The target is a bacterial YybH family protein.

Target sequence: MTEVFQRGDVDAVLSHYTEDAAVAFEPGKPVSGAAALRAGFEAFAAVTPVFHYDRGHDVMISGDVAVHIAPWTMTGTAPGGTAITEQGLSVATLRRQPDTTWKIAVDNPYGDHLLTAME

Starting nanobody, numbered sequentially along the chain: QVQLVESGGGLVQAGGSLRLSCAASGRDFSPYYMGWFRQAPGKEREFVAAINLVFGSTYYADSVKGRFTISRDNAKNTVYLQMNSLKPEDTAVYYCAAKWFPFRGFKAENINYWGQGTQVTVSS

Predicted starting complex, target first:
């Protein structure tokens, strides 16, 4: 998931998501549907992001549902050369598929957003 | 290479309206958010409004909700701030701002590019 996203290949990124997946590209505002997800990932890829998960991951599984939690830091570059540095908490829900693979059903990279209060 | 150019500022009486524009120049300039901050004399630059250029979500400071409306024209790479029911406390230099993904809030230190600013003066 993370490695594919860092390469900026949006089609490959989308293959890791369920058909009905919801992604919060803005805190608390999830979107769904292939066109919306593609638009969000293309905007994200535009800054050539590099993610680091130095604090590791928690994965909790119950049957066909899993929750993946990972603090992240990110560096990137805005078009025009301006440096971007950010951090957050990824909270994702995954669903086991009929073919036994796991796909992301809910992806929330702003899992700490209610603790940090938007200003 | 990247330029944000504001226009539409000026002098207006209290209760009046102004419309600010911010045009972005550059062929590859596609920020995730565009919006407005303002700075009154002796104060820090504060958030006013923003719009997400991918999804259309809008955000407003409490002090301007219901009076100001942000909108966009993607064909012109331009965002607008319609300011209605203006008050003397809205007097400030208004700065266009652009931000790329990811979003961690509308604080001045998180903004990637700024315009030069346009003066809005609201007289009693």
């Amino acid at each position: 998931m993370t490695e594919v996203f860092q390469r900026g290949d949006v089609d490959a990124v989308l293959s890791h998501y369920t058909e009905d997946a919801a992604v919060a590209f803005e805190p608390g505002k999830p979107v769904s549907g292939a066109a919306a997800l593609r638009a969000g990932f293309e905007a994200f890829a535009a800054v050539t992001p590099v993610f680091h998960y130095d604090r590791g991951h928690d994965v909790m599984i119950s049957g066909d549902v899993a929750v993946h939690i990972a603090p992240w830091t990110m560096t990137g570059t805005a078009p025009g050369g301006t440096a971007i540095t950010e951090q957050g908490l990824s909270v994702a829900t995954l669903r086991r598929q009929p073919d036994t693979t796991w796909k992301i059903a809910v992806d929330n990279p702003y899992g700490d957003h209610l603790l940090t209060a938007m200003e | 290479q990247v330029q944000l150019v504001e226009s539409g500022g000026g002098l207006v009486q209290a209760g009046g309206s102004l419309r600010l524009s911010c045009a972005a120049s550059g062929r590859d300039f596609s920020p995730y958010y565009m919006g407005w901050f303002r700075q009154a004399p002796g104060k820090e630059r504060e958030f006013v409004a923003a719009i997400n250029l991918v999804f259309g979500s809008t955000y407003y400071a409490d002090s301007v909700k219901g009076r100001f409306t942000i909108s966009r024209d993607n064909a012109k790479n331009t965002v607008y701030l319609q300011m209605n029911s203006l008050k003397p406390e809205d007097t400030a230099v208004y700065y266009c701002a652009a931000k790329w993904f990811p979003f961690r809030g509308f604080k001045a230190e998180n903004i990637n590019y700024w315009g030069q600013g346009t003066q809005v003066t609201v007289s009693s």

Both the complexes and the binding outcomes below were computed from models of target and binder together; none of it was measured.

The first variant carried Y32→W, Y33→K and P102→M. In the starting design, Y32 (CDR1) hydrogen-bonded to the backbone of target F25 and sat against A43, its neighbor Y33 hydrogen-bonded to target E26, and P102 (CDR3) lay against target W72, M74 and E86. As a result of the three mutations, affinity toward the target was predicted to be lost, by a wide margin. The pose shifted: W32 only grazed target P79, K33 formed a salt bridge with E26, and M102 moved to F44. The new charge pair probably did not make up for the contacts lost at position 32, but the mutations were not separated.

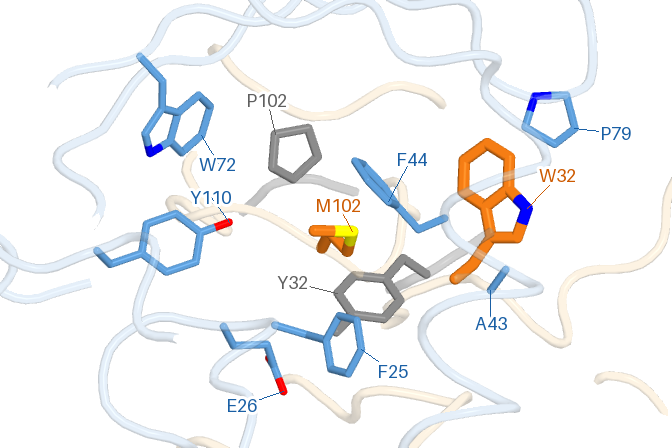
Close-up of Y32→W and P102→M, with the old side chains in gray, the new ones in orange and target residues, including F25, E26, A43 and F44, in blue. The close-ups each come from a single predicted structure, whose polar contacts are dashed; some don't hold up in repeat predictions, and the text doesn't count them.

The next variant, again built on the starting design, combined W100→L, P102→V and R104→Y, all in CDR3. W100 had covered target V47, A78 and P79; P102 had its contacts with W72, M74 and E86; R104 had paired with target E86 and D112. Record for W100→L, P102→V and R104→Y. Predicted outcome: loss of affinity. L100 kept only P79, V102 turned to F44 and V47, and Y104 lay against P27, Y110 and M118 in a shifted pose. A likely contributor is that tyrosine, being uncharged, could not replace arginine's salt bridges to the acidic residues.

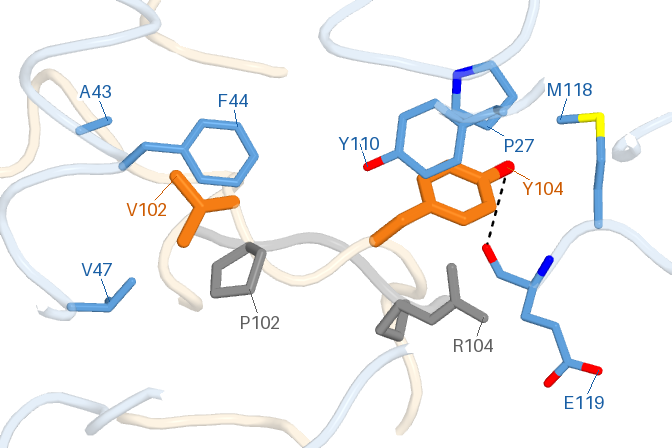
Close-up of P102→V and R104→Y, the old binder laid onto the new pose, with target F44, V47, Y110 and M118 among the residues drawn.

Y32→F, F103→P, F106→R and N112→H followed. Y32 still had its F25 and A43 contacts; F103 touched target P27 and M118 and made a backbone hydrogen bond to Y110. F106 had no lasting contact, and N112 only brushed the target around T82 to I84. Introduce these four and what you got was a predicted improvement in binding. F32 gave up the hydrogen bond but stayed against A43 and E26, P103 rested on E26, P27 and Y110, R106 scarcely reached E119, and H112 settled on A78 and I84. H112's larger ring may have helped by covering more of the target surface. This variant became the incumbent, with all four mutations carried forward.

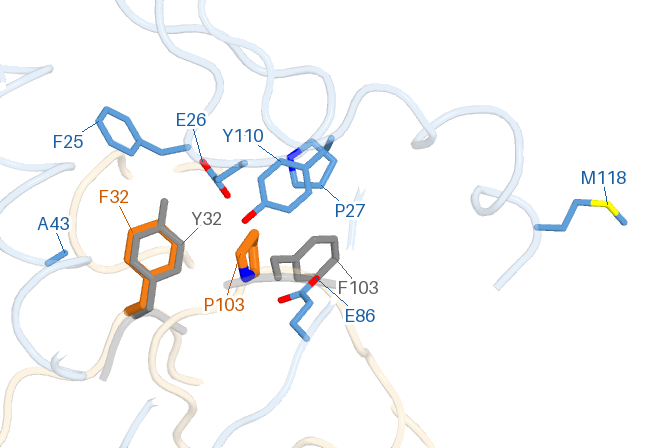
Close-up of Y32→F and F103→P, with target E26, P27, A43 and Y110 among the residues drawn.

On that incumbent came F32→T, Y33→K, F55→N and Y113→R. F32 touched E26 and A43, Y33 hydrogen-bonded to E26, F55 (CDR2) nestled among target F25, V31, A36 and G40, and Y113 (CDR3) lay on P79 while hydrogen-bonding to its backbone. As a result of this set, affinity toward the target was predicted to be lost, and heavily. The model never settled on a clear placement, so no new contacts can be read. Replacing aromatic residues with polar or charged ones probably weakened the nonpolar contacts.

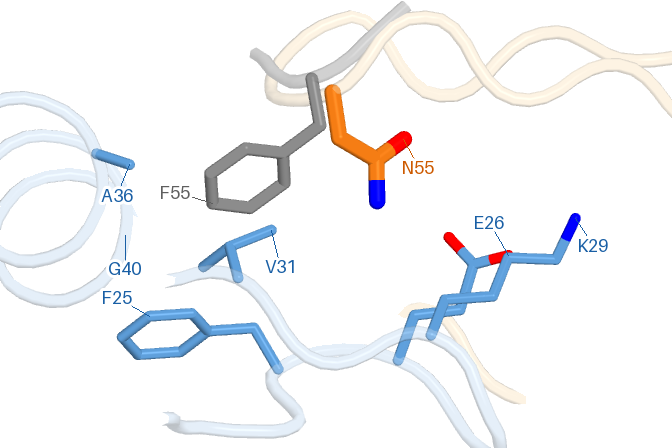
Close-up of F55→N, with target F25, V31, A36 and G40 among the residues drawn.

F55→W, F101→L and Y113→E were tried next. F55 and Y113 had the contacts just described, and F101 (CDR3) sat against target F25 and F44. Record for F55→W, F101→L and Y113→E. Predicted outcome: large loss of affinity. W55 kept F25, V31 and G40 and added a hydrogen bond to the backbone of A36; L101 reached F44, V47, M74 and I84; E113 hydrogen-bonded to T82 but left P79. A charged glutamate is a poor substitute for an aromatic ring beside a proline, which may explain part of the loss.

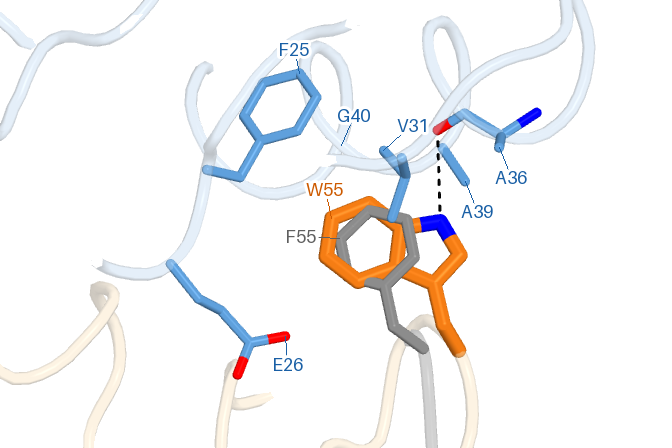
Close-up of F55→W, with target F25, V31, A36 and G40 among the residues drawn.

Another variant brought together Y33→R, N52→S, F101→I and P103→H. Y33 and N52 (CDR2) both met target E26, F101 met F25 and F44, and P103 met E26, P27 and Y110. Introduce this combination and what you got was a steep predicted decline in binding. R33 bridged to both E26 and E119, S52 merely grazed E26, I101 moved to V47, M74, I84 and E86, and H103 hydrogen-bonded to E86. Fresh polar contacts evidently did not compensate; the loss of F101's aromatic ring beside F25 and F44 is one possible reason.

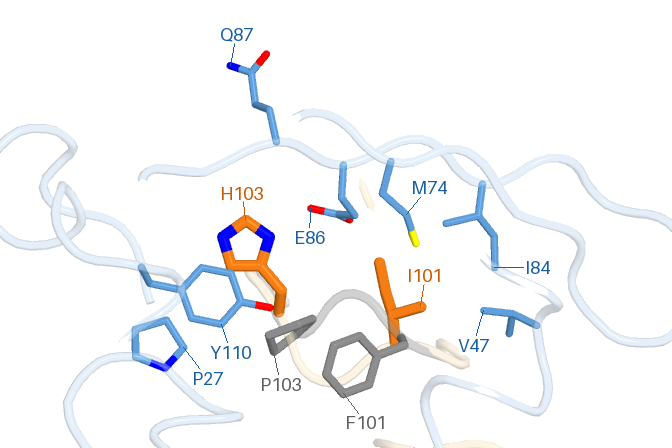
Close-up of F101→I and P103→H, with target V47, M74, E86 and Y110 among the residues drawn.

Then came N52→K, F55→V, P102→L and R104→P. N52 touched E26, F55 filled its place among F25, V31, A36 and G40, and P102 touched I84 and E86. R104 held salt bridges to target E86 and D112, plus a hydrogen bond to the backbone of Q87. As a result of these mutations, affinity toward the target was predicted to be lost by a wide margin, and again no dependable placement emerged. Proline cannot form arginine's salt bridges, a probable part of the cost.

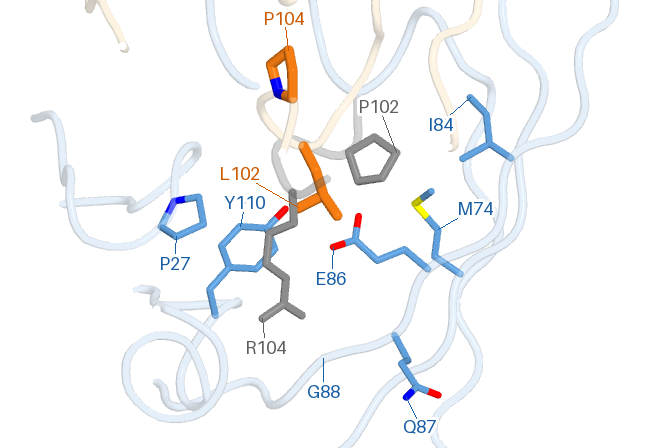
Close-up of P102→L and R104→P, the variant laid onto the earlier design's pose, with target I84, E86, Q87 and Y110 among the residues drawn.

N52→D was paired with G105→P. N52 lay against target E26, while G105 (CDR3) had no lasting contact. Record for N52→D and G105→P. Predicted outcome: gain of affinity. Neither new residue held a steady contact, and S57 lost its hydrogen bond to E26, though P102 gained F25 and R104 gained a backbone hydrogen bond to E26. The contacts do not clearly explain the gain; proline may have helped by stiffening the loop. The variant became the incumbent, and both mutations were kept.

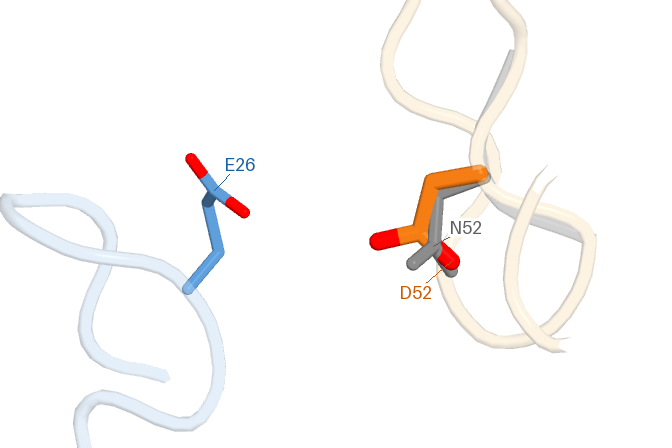
Close-up of N52→D, with target E26 drawn.

F32→P, F101→W and P102→E were made on the new incumbent. There F32 touched A43 and F44, F101 sat among F44, V47, M74 and E86, and P102 lay against F25 and F44. Introduce them and what you got was a predicted decline in binding, a large one. P32 barely met A43, W101 traded V47 for F51, and E102 came only marginally near E86. Swapping a nonpolar residue for a negative one near the acidic E86 was probably unfavorable.

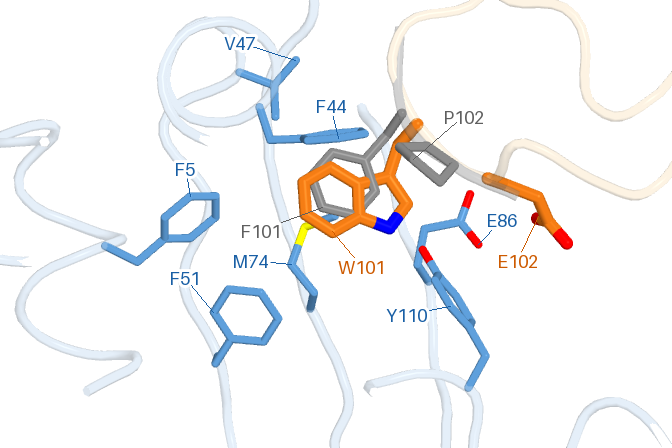
Close-up of F101→W and P102→E, with target F44, V47, F51 and E86 among the residues drawn.

A further variant held F32→W, F55→Y, Y59→R and P102→V. F32, F55 and P102 had their contacts as before, and Y59 (CDR2) lay on target K29. As a result of the four mutations, affinity toward the target was predicted to be lost, again heavily. W32 covered F25, G40, A43 and F44, Y55 hydrogen-bonded to the backbone of A36 and G40, and V102 touched F25 and E26. R59 bridged to E26 but also sat near K29, where repulsion between like charges may have offset the benefit.

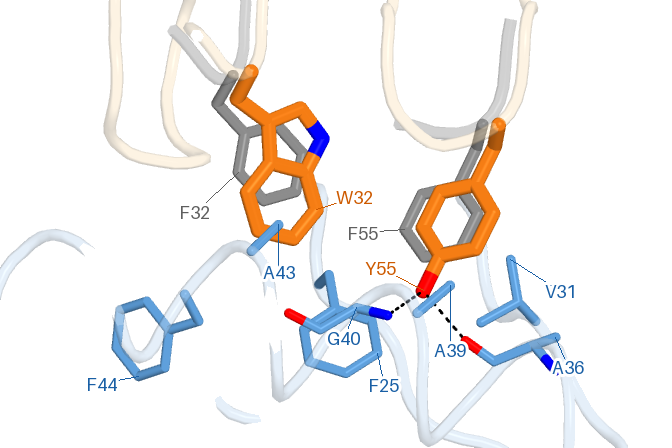
Close-up of F32→W and F55→Y, with target F25, A36, G40 and F44 among the residues drawn.

F29→A, D52→N and W100→Y came next. F29 (CDR1) and D52 had no steady contact, and W100 covered V47, A78 and P79. Record for F29→A, D52→N and W100→Y. Predicted outcome: gain of affinity. A29 only skimmed A46 and P79, N52 hydrogen-bonded to E26, and Y100 kept A78 and P79 while leaving V47. Removing a negative charge beside acidic E26 is a plausible contributor, though the three were not tested apart. All three mutations were carried forward in the new incumbent.

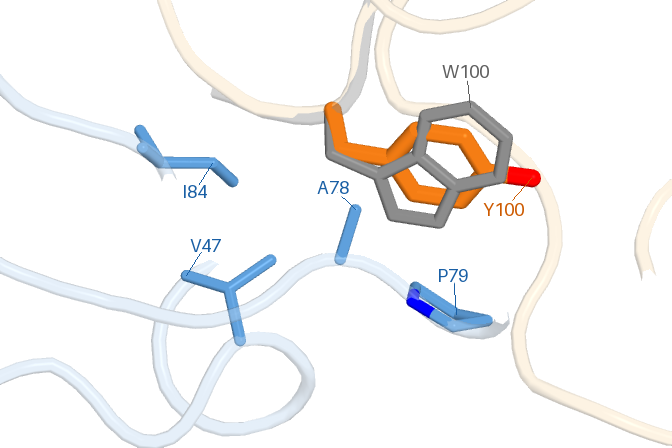
Close-up of W100→Y, with target V47, A78, P79 and I84 drawn.

Y33→K, Y59→H and F101→W were then combined. Y33 and Y59 each hydrogen-bonded to E26, Y59 also lay on K29, and F101 sat among F44, V47, M74 and E86. Introduce this trio and what you got was a large predicted decline in binding. K33 bridged to E26, H59 turned its hydrogen bond to K29, and W101 spread over more of the pocket, reaching F51 and hydrogen-bonding to Y110. Much was gained on paper, so the contacts explain little; the loss of K99's salt bridge with E86 is one candidate.

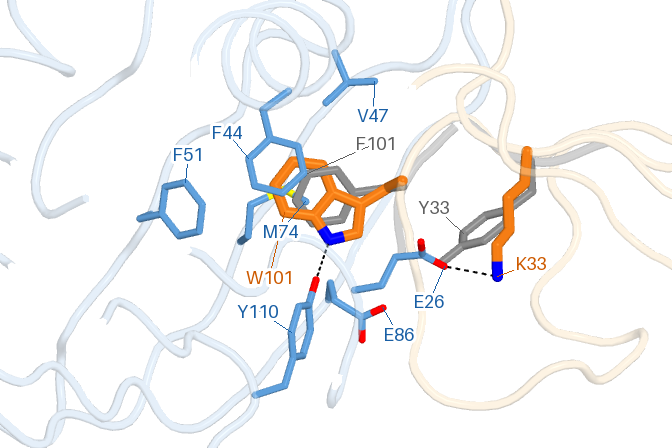
Close-up of Y33→K and F101→W, with target E26, F44, F51 and Y110 among the residues drawn.

V54→I, F55→Y and Y59→M made up the following variant. V54 (CDR2) touched A39, F55 kept its usual surroundings, and Y59 met E26 and K29. As a result of these changes, affinity toward the target was predicted to be lost. I54 added A43, and Y55 gained hydrogen bonds to the backbone of A36 and G40, but M59 hardly met E26 or K29. Methionine's lack of a hydroxyl to hydrogen-bond with E26 may account for some of the loss.

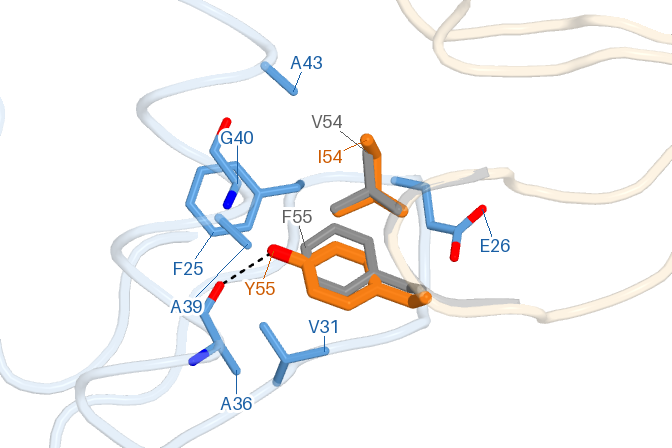
Close-up of V54→I and F55→Y, with target F25, A36, A39 and A43 among the residues drawn.

Another variant carried F32→V, N52→W, S57→K and Y113→L. F32 touched E26, A43 and F44; N52 and S57 (CDR2) hydrogen-bonded to E26; Y113 hydrogen-bonded to T82 and lay across A78, P79 and G80. Record for F32→V, N52→W, S57→K and Y113→L. Predicted outcome: large loss of affinity. V32 just grazed A43, W52 touched F25 and E26, K57 sat near the like-charged K29, and L113 had no steady contact. Leucine lacks tyrosine's hydroxyl and ring, which fits the loss of contacts at 113.

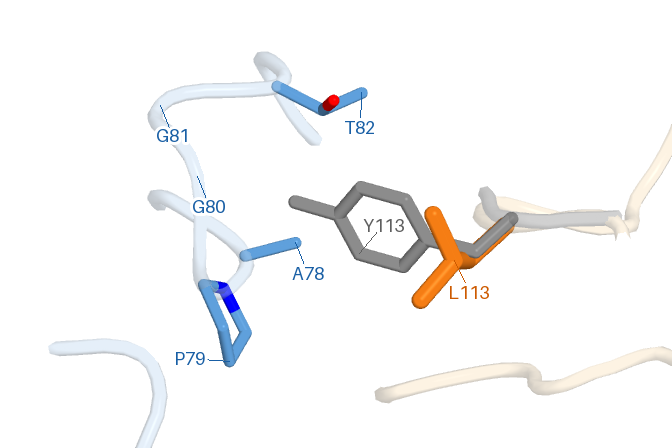
Close-up of Y113→L, with target A78, P79, G80 and T82 among the residues drawn.

Y59→R and F101→L were tried as a pair. Y59 hydrogen-bonded to E26 and lay on K29; F101 sat among F44, V47, M74 and E86. Introduce the two and what you got was a predicted decline in binding, and a large one. R59 lost E26 and stood near K29, while L101 kept F44 and V47 but not M74 or E86. Repulsion between R59 and K29 may have contributed, alongside the smaller side chain at 101.

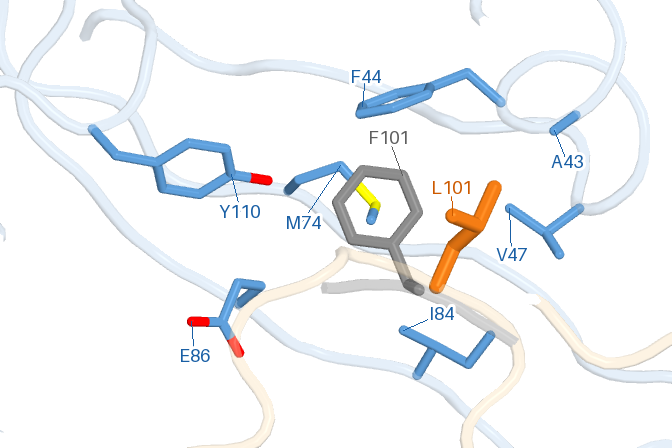
Close-up of F101→L, with target F44, V47, M74 and E86 among the residues drawn.

The overall best was therefore the variant that introduced F29→A, D52→N and W100→Y, predicted to bind far better than the starting design. It also retained Y32→F, F103→P, G105→P, F106→R and N112→H, while position 52 had returned to its original asparagine.

Best design: QVQLVESGGGLVQAGGSLRLSCAASGRDASPFYMGWFRQAPGKEREFVAAINLVFGSTYYADSVKGRFTISRDNAKNTVYLQMNSLKPEDTAVYYCAAKYFPPRPRKAENIHYWGQGTQVTVSS

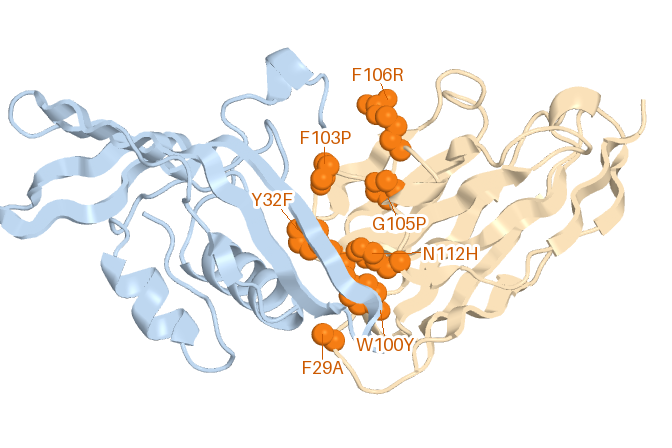
The whole final complex, with the target in pale blue, the binder in pale orange and the side chains that differ from the start as orange spheres.

What this target seems to want is an aromatic, mostly nonpolar binder surface with polar groups placed to meet E26. The predictions favor phenylalanine at 55, against F25, V31, A36 and G40, and at 101, against F44, V47 and M74. Every substitute tried at either position came in a losing variant, even tryptophan, which often kept or added contacts. They also favor tyrosine at 113, for P79 and T82, and phenylalanine at 32, near A43.

Around E26, the predictions favor tyrosine at 33 and 59 and asparagine at 52. Lysine or arginine at 33 could pair with E26, yet always appeared in losing variants. Arginine at 59 also came close to K29, so added positive charge is best avoided there. Aspartate at 52 is less clear: it arrived in one improvement and left in the next. Proline at 102 is favored over every replacement tried, and tyrosine at 100 appeared in the best design. K99, never mutated, paired with E86. Most mutations were tested in groups, so these remain leanings rather than isolated effects, and a new contact alone was a poor guide to a predicted gain.